Interviewer: How does an antibody grip a surface where exposed strand backbone and small hydrophobic patches lie among charged side chains? That is the problem at this site on ApaG from Nitrosomonas europaea.

The target is: MENERKYSIKVEVRTIYLPDQSDPEAERYVFAYTITINNTGSVASQLVSRHWIITSGDGVTREVRGLGVVGEQPLLKPGETFEYTSGTAISSIAGSMKGSYQMVAEDGFHFSVEIPEFILSVPRVLH

The starting antibody Fv is: VH: QITLKESGPTLVKPTQTLTLTCTVSGFSRILYEDHWIRQPPGKALEWLGVINHNGGTLYNAAFMSRLTITKDNSKNQVVLTMNNMDPVDTATYYCARDVNFLGGLEYWGQGTLVTVSS VL: DIQMTQSPSSLSASVGDRVTITCKASQDISRSLAWYQQKPGKAPKLLIYDVSRRHTGVPDRFSGSGYGTDFTFTISSLQPEDIATYFCQQRFEDPITFGQGTKLEIK

The two are predicted to dock like this:
Amino acid sequence: MENERKYSIKVEVRTIYLPDQSDPEAERYVFAYTITINNTGSVASQLVSRHWIITSGDGVTREVRGLGVVGEQPLLKPGETFEYTSGTAISSIAGSMKGSYQMVAEDGFHFSVEIPEFILSVPRVLH
Amino acid sequence: QITLKESGPTLVKPTQTLTLTCTVSGFSRILYEDHWIRQPPGKALEWLGVINHNGGTLYNAAFMSRLTITKDNSKNQVVLTMNNMDPVDTATYYCARDVNFLGGLEYWGQGTLVTVSS
Amino acid sequence: DIQMTQSPSSLSASVGDRVTITCKASQDISRSLAWYQQKPGKAPKLLIYDVSRRHTGVPDRFSGSGYGTDFTFTISSLQPEDIATYFCQQRFEDPITFGQGTKLEIK
């Protein structure tokens, strides 16, 4: 409660299916996801690491943890935005992702930013 | 149909800088990660680092003080630079491309053996 | 760093035998494990990803199982062309790490 305004990060996600990188015959469906990260707090904060949970519609779940995002550990001053695009694959025409970023503020405070579950789905082709 | 080929010197003297180039052909994809991996004779593969489609990099901490990965999009090339080579750095060096995000690396170059000796 | 330990380090078997190779992770890696085949003088070839999914064109005799820290790779009926070194790889967290390999020979 006391920390909410001081340490506040807004995350927005957009997804797109990549048919040219997918192989439906092999049950491989590749998606691009674009994440926009905005420091809405009052203290500069650095993204240290990420944790992703990727769930395919067939129930298969995969986890990934790693330092930074796309080879960067951005330090976001109050009001600053960082945007990046990366990819993932699922084994079904639909699935989801959720996760978190591990942040460190310049004052040394560690906090986690939740990324609510978002949908990955192959667009339906109308006849 | 993506192919990768490593090129560069096969013999390097101790303390010299190694520069290897990975040339990628048949590329038609927007998102990718290019990795450098090495294999010392008779030993396990060692991951060196990665450069993504945006040019962002991540290096194995064991090598990061002397390791740089860059890319030249006009030539479809990914370049490994490793300073201060030592005989223990003798290995086969591979580039690999991840375009399918399978968690494993689908496309590998043939590898190039680099020997570090006086 | 996550260490990947394979056993055995080498093994000799007859055509038609069932071959089993194990890989142990030093910490929980969930399902973030792949298996590779490497023939002499060649680059590694991806066989299995996500523990148990065969990559395109990989014969049914190759399979994988496991979760967390203990993983198994099986060739159900060994063929002459399966002579190679096999190794596992984790990508649960950076840096990517590989098992030391299992050299497979035909008796």
């Amino acid at each position: 409660m006391e920390n909410e305004r001081k340490y506040s990060i807004k995350v927005e996600v957009r997804t797109i299916y990549l048919p040219d990188q997918s192989d439906p015959e092999a049950e491989r469906y590749v998606f691009a996801y674009t994440i926009t990260i905005n420091n809405t707090g009052s203290v500069a904060s650095q993204l240290v690491s990420r944790h992703w949970i990727i769930t395919s519609g067939d129930g298969v779940t995969r986890e990934v943890r790693g330092l930074g995002v796309v080879g960067e550990q951005p330090l976001l001053k109050p009001g600053e935005t960082f945007e990046y695009t990366s990819g993932t694959a699922i084994s079904s025409i639909a699935g989801s992702m959720k996760g978190s970023y591990q942040m460190v503020a310049e004052d040394g405070f560690h906090f986690s930013v939740e990324i609510p579950e978002f949908i990955l789905s192959v667009p339906r082709v109308l006849h | 149909q993506i192919t990768l080929k490593e090129s560069g010197p096969t013999l390097v003297k101790p303390t010299q800088t190694l520069t290897l180039t990975c040339t990628v052909s048949g590329f038609s994809r927007i998102l990718y990660e290019d990795h450098w991996i090495r294999q010392p004779p008779g030993k396990a593969l060692e991951w060196l680092g990665v450069i993504n489609h945006n040019g962002g990099t991540l290096y194995n901490a064991a090598f990061m003080s002397r390791l740089t990965i860059t890319k030249d999009n006009s030539k479809n090339q990914v370049v490994l630079t490793m300073n201060n080579m030592d005989p223990v750095d003798t290995a086969t060096y591979y580039c690999a491309r991840d375009v399918n995000f399978l968690g494993g690396l689908e496309y590998w170059g043939q590898g190039t053996l680099v020997t570090v000796s006086s | 760093d996550i260490q990947m330990t394979q056993s055995p380090s080498s093994l000799s078997a007859s055509v038609g035998d069932r071959v089993t190779i194990t890989c142990k992770a030093s910490q929980d890696i969930s399902r973030s494990l792949a298996w590779y085949q490497q023939k002499p003088g060649k680059a590694p070839k991806l066989l299995i990803y996500d523990v148990s999914r065969r990559h395109t064109g990989v014969p049914d005799r190759f399979s994988g199982s496991g979760y967390g820290t203990d993983f198994t790779f099986t060739i159900s009926s060994l063929q002459p062309e399966d002579i190679a070194t096999y190794f596992c790889q984790q990508r649960f967290e950076d840096p990517i790490t590989f098992g030391q390999g299992t050299k497979l020979e035909i008796k």

Designer: All structures and binding effects here are computed, not measured, and may be mistaken. Numbering is sequential along each chain. Antibody residues are marked heavy or light; the rest are the target's.

Interviewer: What does heavy Asn100→Thr / light His55→Tyr do?

Designer: It brings a large predicted gain and becomes the running best. Heavy Thr100, in CDR-H3, rests against target Val30, and light Tyr55, in CDR-L2, against Arg28, where their predecessors only graze. The added methyl and larger ring probably fit more snugly, though their contributions cannot be separated.

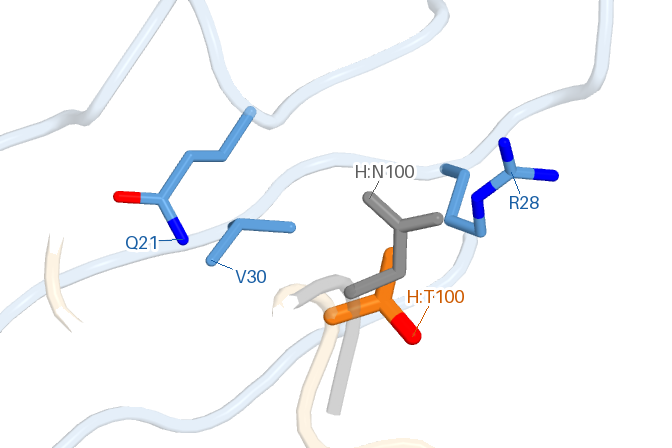
Heavy Asn100→Thr near target Gln21, Arg28 and Val30, with the old side chain gray, the new orange and target residues blue. Here and below, any dashes link polar atoms that lie close in one sampled model; the text counts only contacts that most of the models share.

Interviewer: And heavy His53→Gln / light Thr56→Leu?

Designer: The modelled interface deteriorates sharply. Heavy His53 hydrogen-bonds to the backbone of target Thr85, and light Thr56 to Asp23 and Arg28. Neither replacement keeps those bonds: glutamine may have unsuitable geometry, and leucine has no hydroxyl.

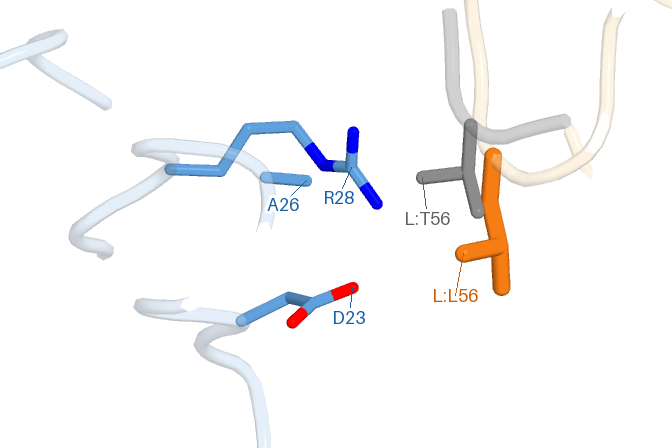
Light Thr56→Leu beside target Asp23, Ala26 and Arg28.

Interviewer: What about heavy His53→Asn / heavy Thr57→Asn?

Designer: That is expected to reduce affinity. Heavy Asn53 loses the Thr85 bond, perhaps for lack of reach, while heavy position 57 stays peripheral with either residue.

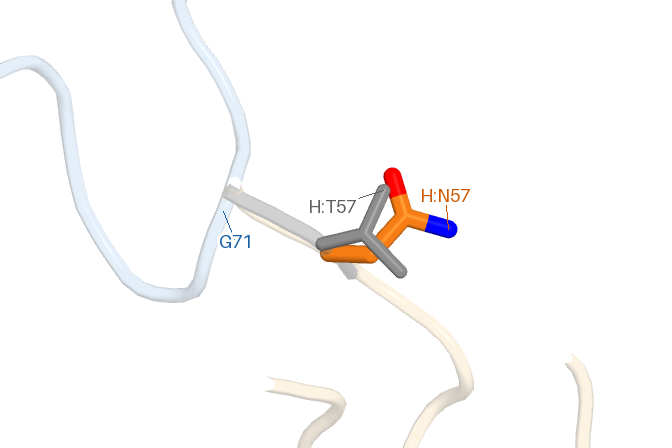
Heavy Thr57→Asn near target Gly71.

Interviewer: How does heavy Asn52→Trp / light Phe92→Tyr fare?

Designer: The modelled interface improves, and both carry forward. In CDR-H2, heavy Trp52 trades a hydrogen bond to the Val70 backbone for contact across Val70 and Gly71; glycine plausibly lets a broad ring lie close. In CDR-L3, light Tyr92 keeps phenylalanine's contacts and adds hydrogen bonds to Glu63 and Arg65.

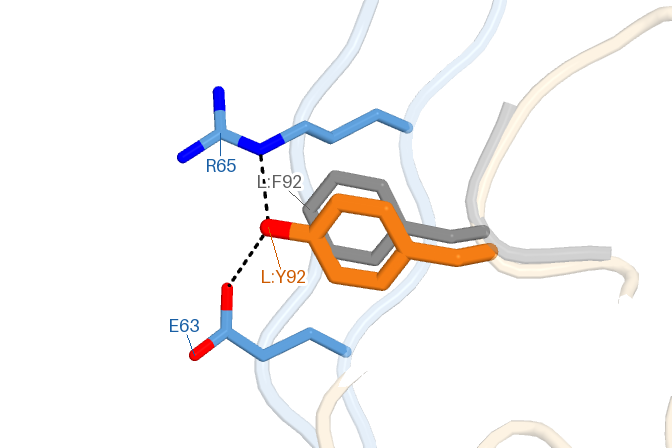
Light Phe92→Tyr with target Glu63 and Arg65.

Interviewer: What happens with heavy Leu31→Ser / light Tyr49→Glu?

Designer: A large predicted loss. Heavy Leu31, in CDR-H1, nestles among target Leu18, Ala32, Thr85 and Ser86. Serine bonds to the Ser86 backbone but gives up that packing. In the framework, light Glu49 only skims Arg28, where tyrosine lies against it, so opposite charge alone seems insufficient.

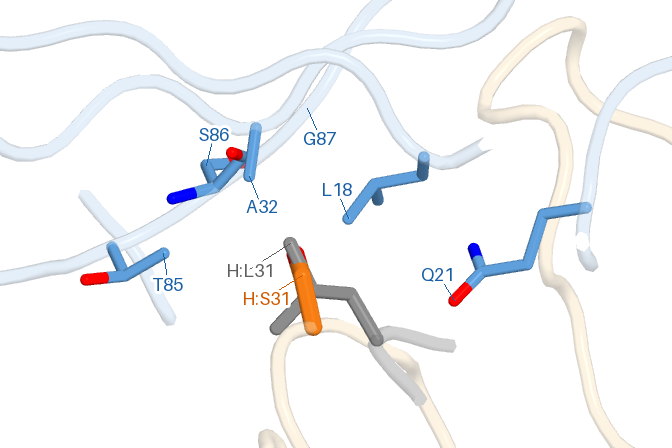
Heavy Leu31→Ser among target Leu18, Ala32, Thr85 and Ser86.

Interviewer: And heavy Arg29→Pro / heavy Thr57→Lys / heavy Thr100→Ser?

Designer: This variant is expected to enhance affinity and becomes the running best. Heavy Pro29 meets target Gln21, where arginine has no lasting contact. Nearby, heavy Phe27 settles against Asp20 and Gln21, and the heavy Ile30 backbone bonds to Gln21, so proline may be organizing the loop. Heavy Lys57 stays peripheral, and heavy Ser100 relinquishes threonine's packing with Arg28 and Val30. No single replacement can take the credit.

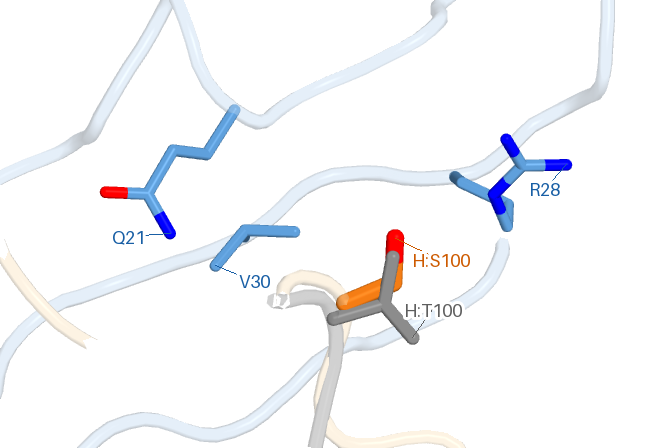
Heavy Thr100→Ser near target Gln21, Arg28 and Val30.

Interviewer: What of heavy Leu31→Asp / heavy Leu58→Met / light Arg53→Ser?

Designer: Predicted affinity falls steeply. Heavy Asp31 retains only the Thr85 contact, and its charge probably suits that partly hydrophobic patch poorly. Light Ser53 loses arginine's salt bridge to Asp58 and hydrogen bond to Ser91. Heavy Met58 touches Leu67 as leucine does.

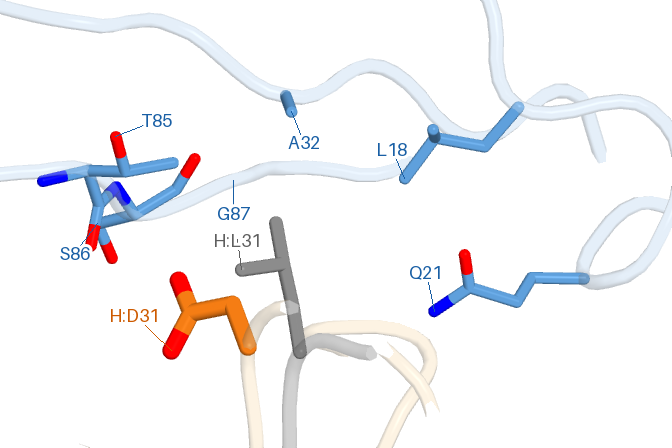
Heavy Leu31→Asp among target Leu18, Ala32 and Thr85.

Interviewer: How about heavy Pro29→Asn / heavy Phe101→Thr / light Asp94→Trp?

Designer: The modelled interface deteriorates greatly, despite new hydrogen bonds from heavy Asn29 to Gln21 and heavy Thr101 to Thr88 and Ala89. The ring over Gly87 and Thr88 disappears, and heavy Ile30 and heavy Leu31 lose their backbone bonds to Gln21. Light Trp94 swaps a bond to the Leu67 backbone for contact with Gly66. These losses apparently dominate.

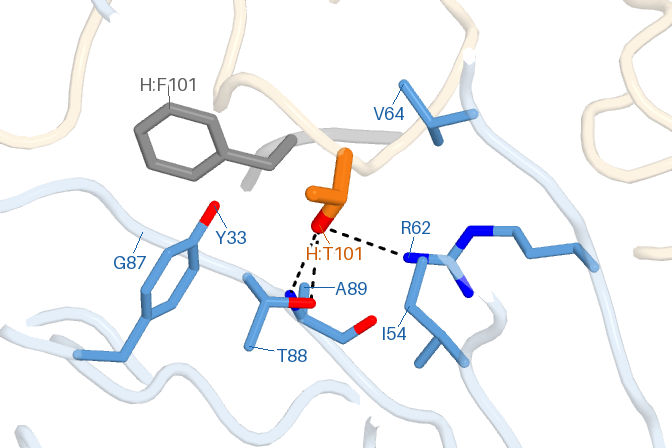
Heavy Phe101→Thr near target Ile54, Gly87, Thr88 and Ala89, with the old binder overlaid on the new pose.

Interviewer: And heavy Leu31→Arg / light Arg31→Thr?

Designer: A large loss is predicted. Heavy Arg31 still reaches Ala32 and Thr85 but abandons Leu18 and Ser86, probably being too long and polar for the patch. Light Thr31 turns a faint contact into a bond to the Thr61 backbone, without rescuing the variant.

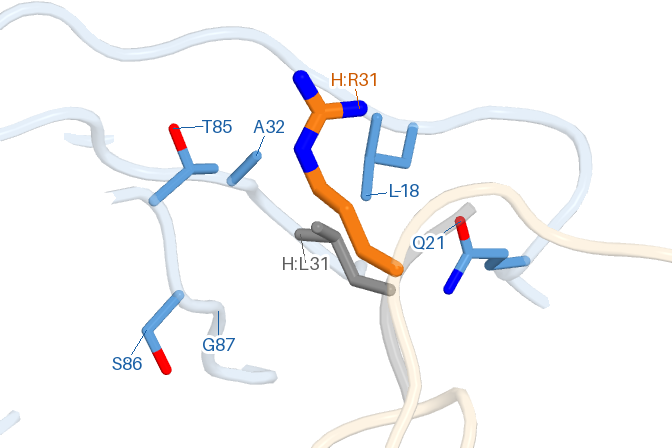
Heavy Leu31→Arg beside target Leu18, Ala32, Thr85 and Ser86.

Interviewer: What does heavy Asn54→Gln / heavy Phe101→Gly give?

Designer: It is expected to reduce affinity. Heavy Gln54 leaves asparagine's partner, Val70, for Tyr84 and Thr85. Heavy Gly101 keeps the backbone bond to Arg62 but has no side chain to cover Gly87 and Thr88. Either change could be responsible.

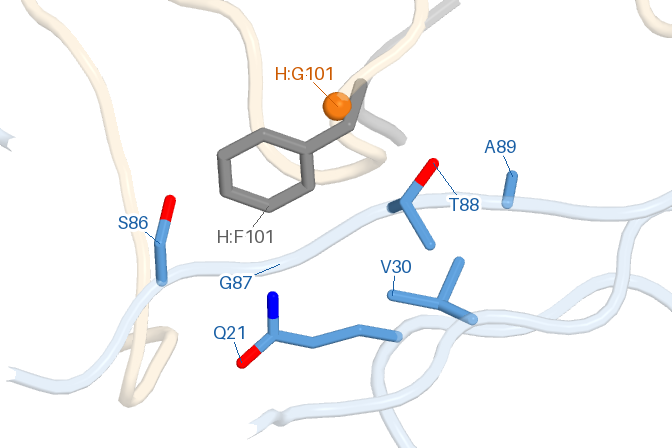
Heavy Phe101→Gly near target Gly87, Thr88 and Ala89.

Interviewer: And heavy Leu31→Ile / heavy Trp52→Asn?

Designer: The predicted loss is large. Heavy Ile31 holds Leu18 and Ala32 but not Thr85 or Ser86. Heavy Asn52 merely brushes Val70, while heavy Asn54 and heavy Leu58 lose their grip on Val70 and Leu67. Tryptophan may therefore support its neighbours too.

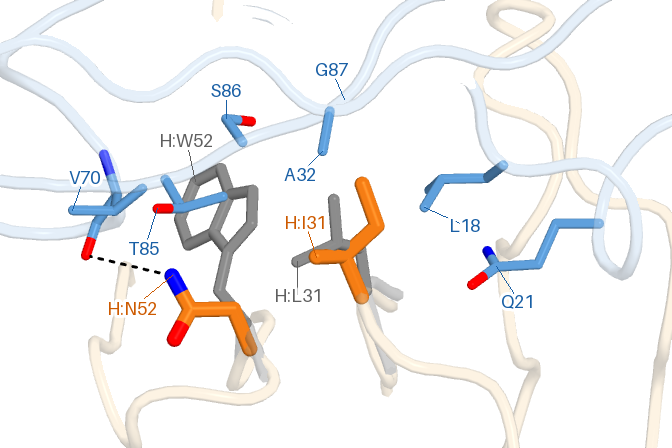
Heavy Leu31→Ile / heavy Trp52→Asn with target Leu18, Ala32 and Val70.

Interviewer: What about heavy Lys57→Thr / light Tyr92→Phe?

Designer: Predicted affinity is essentially unchanged, so the running best stays. Heavy position 57 remains marginal. Light Phe92 loses the hydroxyl's bond to Arg65 but preserves the ring contacts and backbone pairing. This suggests heavy Trp52 supplies more of the earlier gain than light Tyr92.

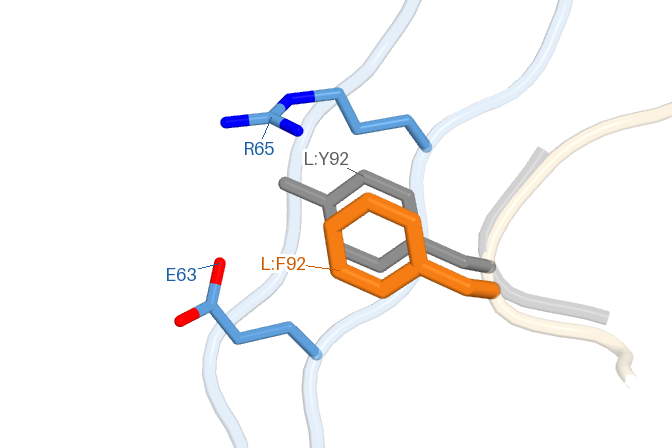
Light Tyr92→Phe beside target Glu63 and Arg65.

Interviewer: How does heavy Val99→Ser / light Glu93→Tyr compare?

Designer: It is about level in the predictions and is not kept. Heavy position 99 bonds to Gln21 through its backbone, which serine also provides. Light Tyr93 adds Gly66 to the existing Arg65 contact, while light Arg53 loses its bonds to Asp58 and Ser91. These effects may cancel.

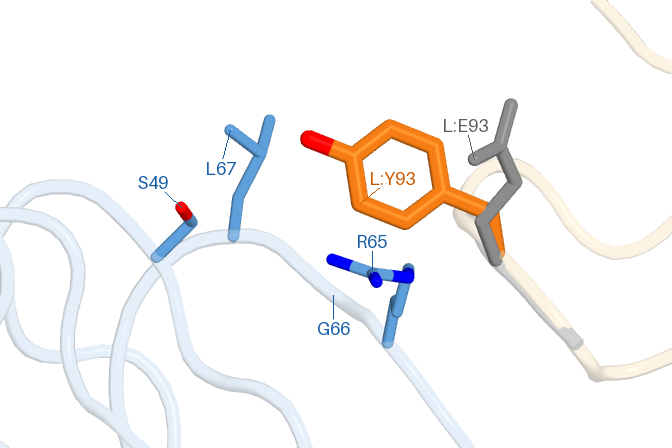
Light Glu93→Tyr near target Arg65, Gly66 and Leu67.

Interviewer: And heavy Leu31→Ile / heavy Leu102→Ile?

Designer: Little change in affinity is expected, and neither carries forward. Heavy Ile31 again keeps Leu18 and Ala32, and heavy Ile102 leans on Arg28 like leucine. Isoleucine appears tolerated, which points to removing heavy Trp52 as the main cost in the earlier isoleucine variant.

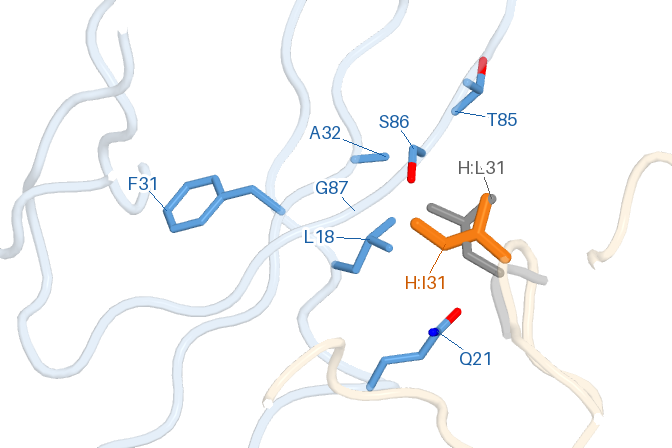
Heavy Leu31→Ile among target Leu18, Gln21 and Ala32.

Interviewer: What about heavy Leu31→Ile / heavy Leu102→Ile / light Glu93→Asp?

Designer: The modelled interface is again comparable, leaving the running best in place. The isoleucines behave as before. The shorter light Asp93 largely withdraws from Arg65, suggesting that glutamate's contact there contributes little.

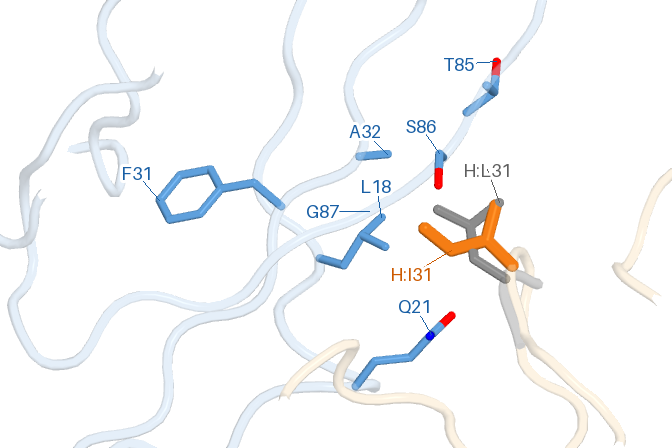
Heavy Leu31→Ile with target Leu18, Ala32, Thr85 and Ser86.

Interviewer: How does heavy Trp52→Asn / heavy Asn54→Glu / heavy Phe101→Gly fare?

Designer: It is expected to reduce affinity sharply, so the running best stands. Heavy Asn52 only grazes Val70, where tryptophan covers Val70 and Gly71, and heavy Glu54 turns from Val70 to Thr85. Heavy Gly101 gives up both the packing against Gly87 and Thr88 and the backbone bond to Arg62. Heavy Leu58 and light Asp94 also let go of Leu67. Removing both rings probably loosens the fit across the site, though the glutamate may share the cost.

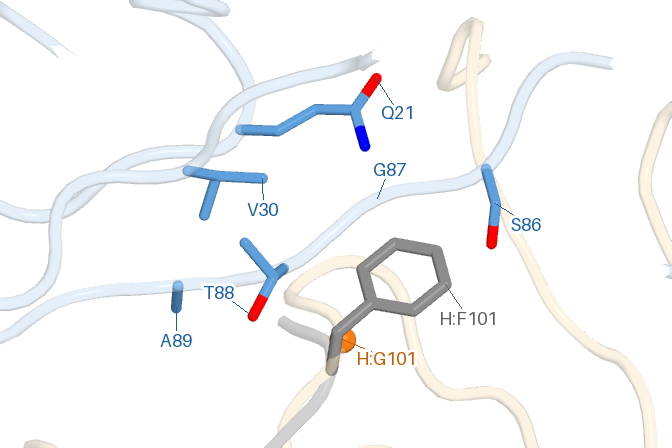
Heavy Phe101→Gly near target Ser86, Gly87, Thr88 and Ala89.

Interviewer: Which design is best overall?

Designer: The one carrying heavy Arg29→Pro / heavy Asn52→Trp / heavy Thr57→Lys / heavy Asn100→Ser / light His55→Tyr / light Phe92→Tyr. It shows a large predicted gain over the start, with a confidently modelled interface.

Its sequence is: VH: QITLKESGPTLVKPTQTLTLTCTVSGFSPILYEDHWIRQPPGKALEWLGVIWHNGGKLYNAAFMSRLTITKDNSKNQVVLTMNNMDPVDTATYYCARDVSFLGGLEYWGQGTLVTVSS VL: DIQMTQSPSSLSASVGDRVTITCKASQDISRSLAWYQQKPGKAPKLLIYDVSRRYTGVPDRFSGSGYGTDFTFTISSLQPEDIATYFCQQRYEDPITFGQGTKLEIK

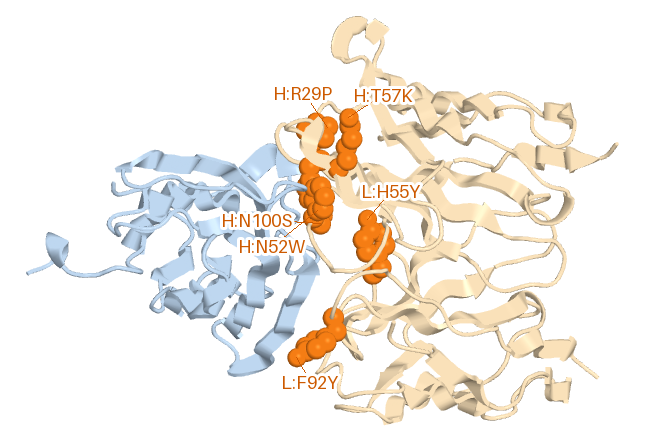
The final complex, with the target pale blue, the binder pale orange and side chains differing from the start as orange spheres.

Interviewer: So what does this target want from a binder?

Designer: The predictions favor a branched hydrophobic residue at heavy 31 against Leu18 and Ala32, tryptophan at heavy 52 over Val70 and Gly71, and histidine at heavy 53 for the Thr85 backbone. They also favor designs with heavy Pro29 beside Gln21, heavy Phe101 across Gly87 and Thr88, and a small hydroxyl-bearing residue at heavy 100.

On the light chain, the favored arrangement surrounds target Arg28 with light Tyr49, light Tyr55 and light Thr56, and lays an aromatic ring at light 92 along Glu63 and Arg65. Because replacements come in groups, each preference is an inference. Heavy 57, heavy 99 and light 93 look more permissive.

The predictions argue against polar or charged residues at heavy 31, shrinking the rings at heavy 52 and 101, and surrendering close packing just to add hydrogen bonds.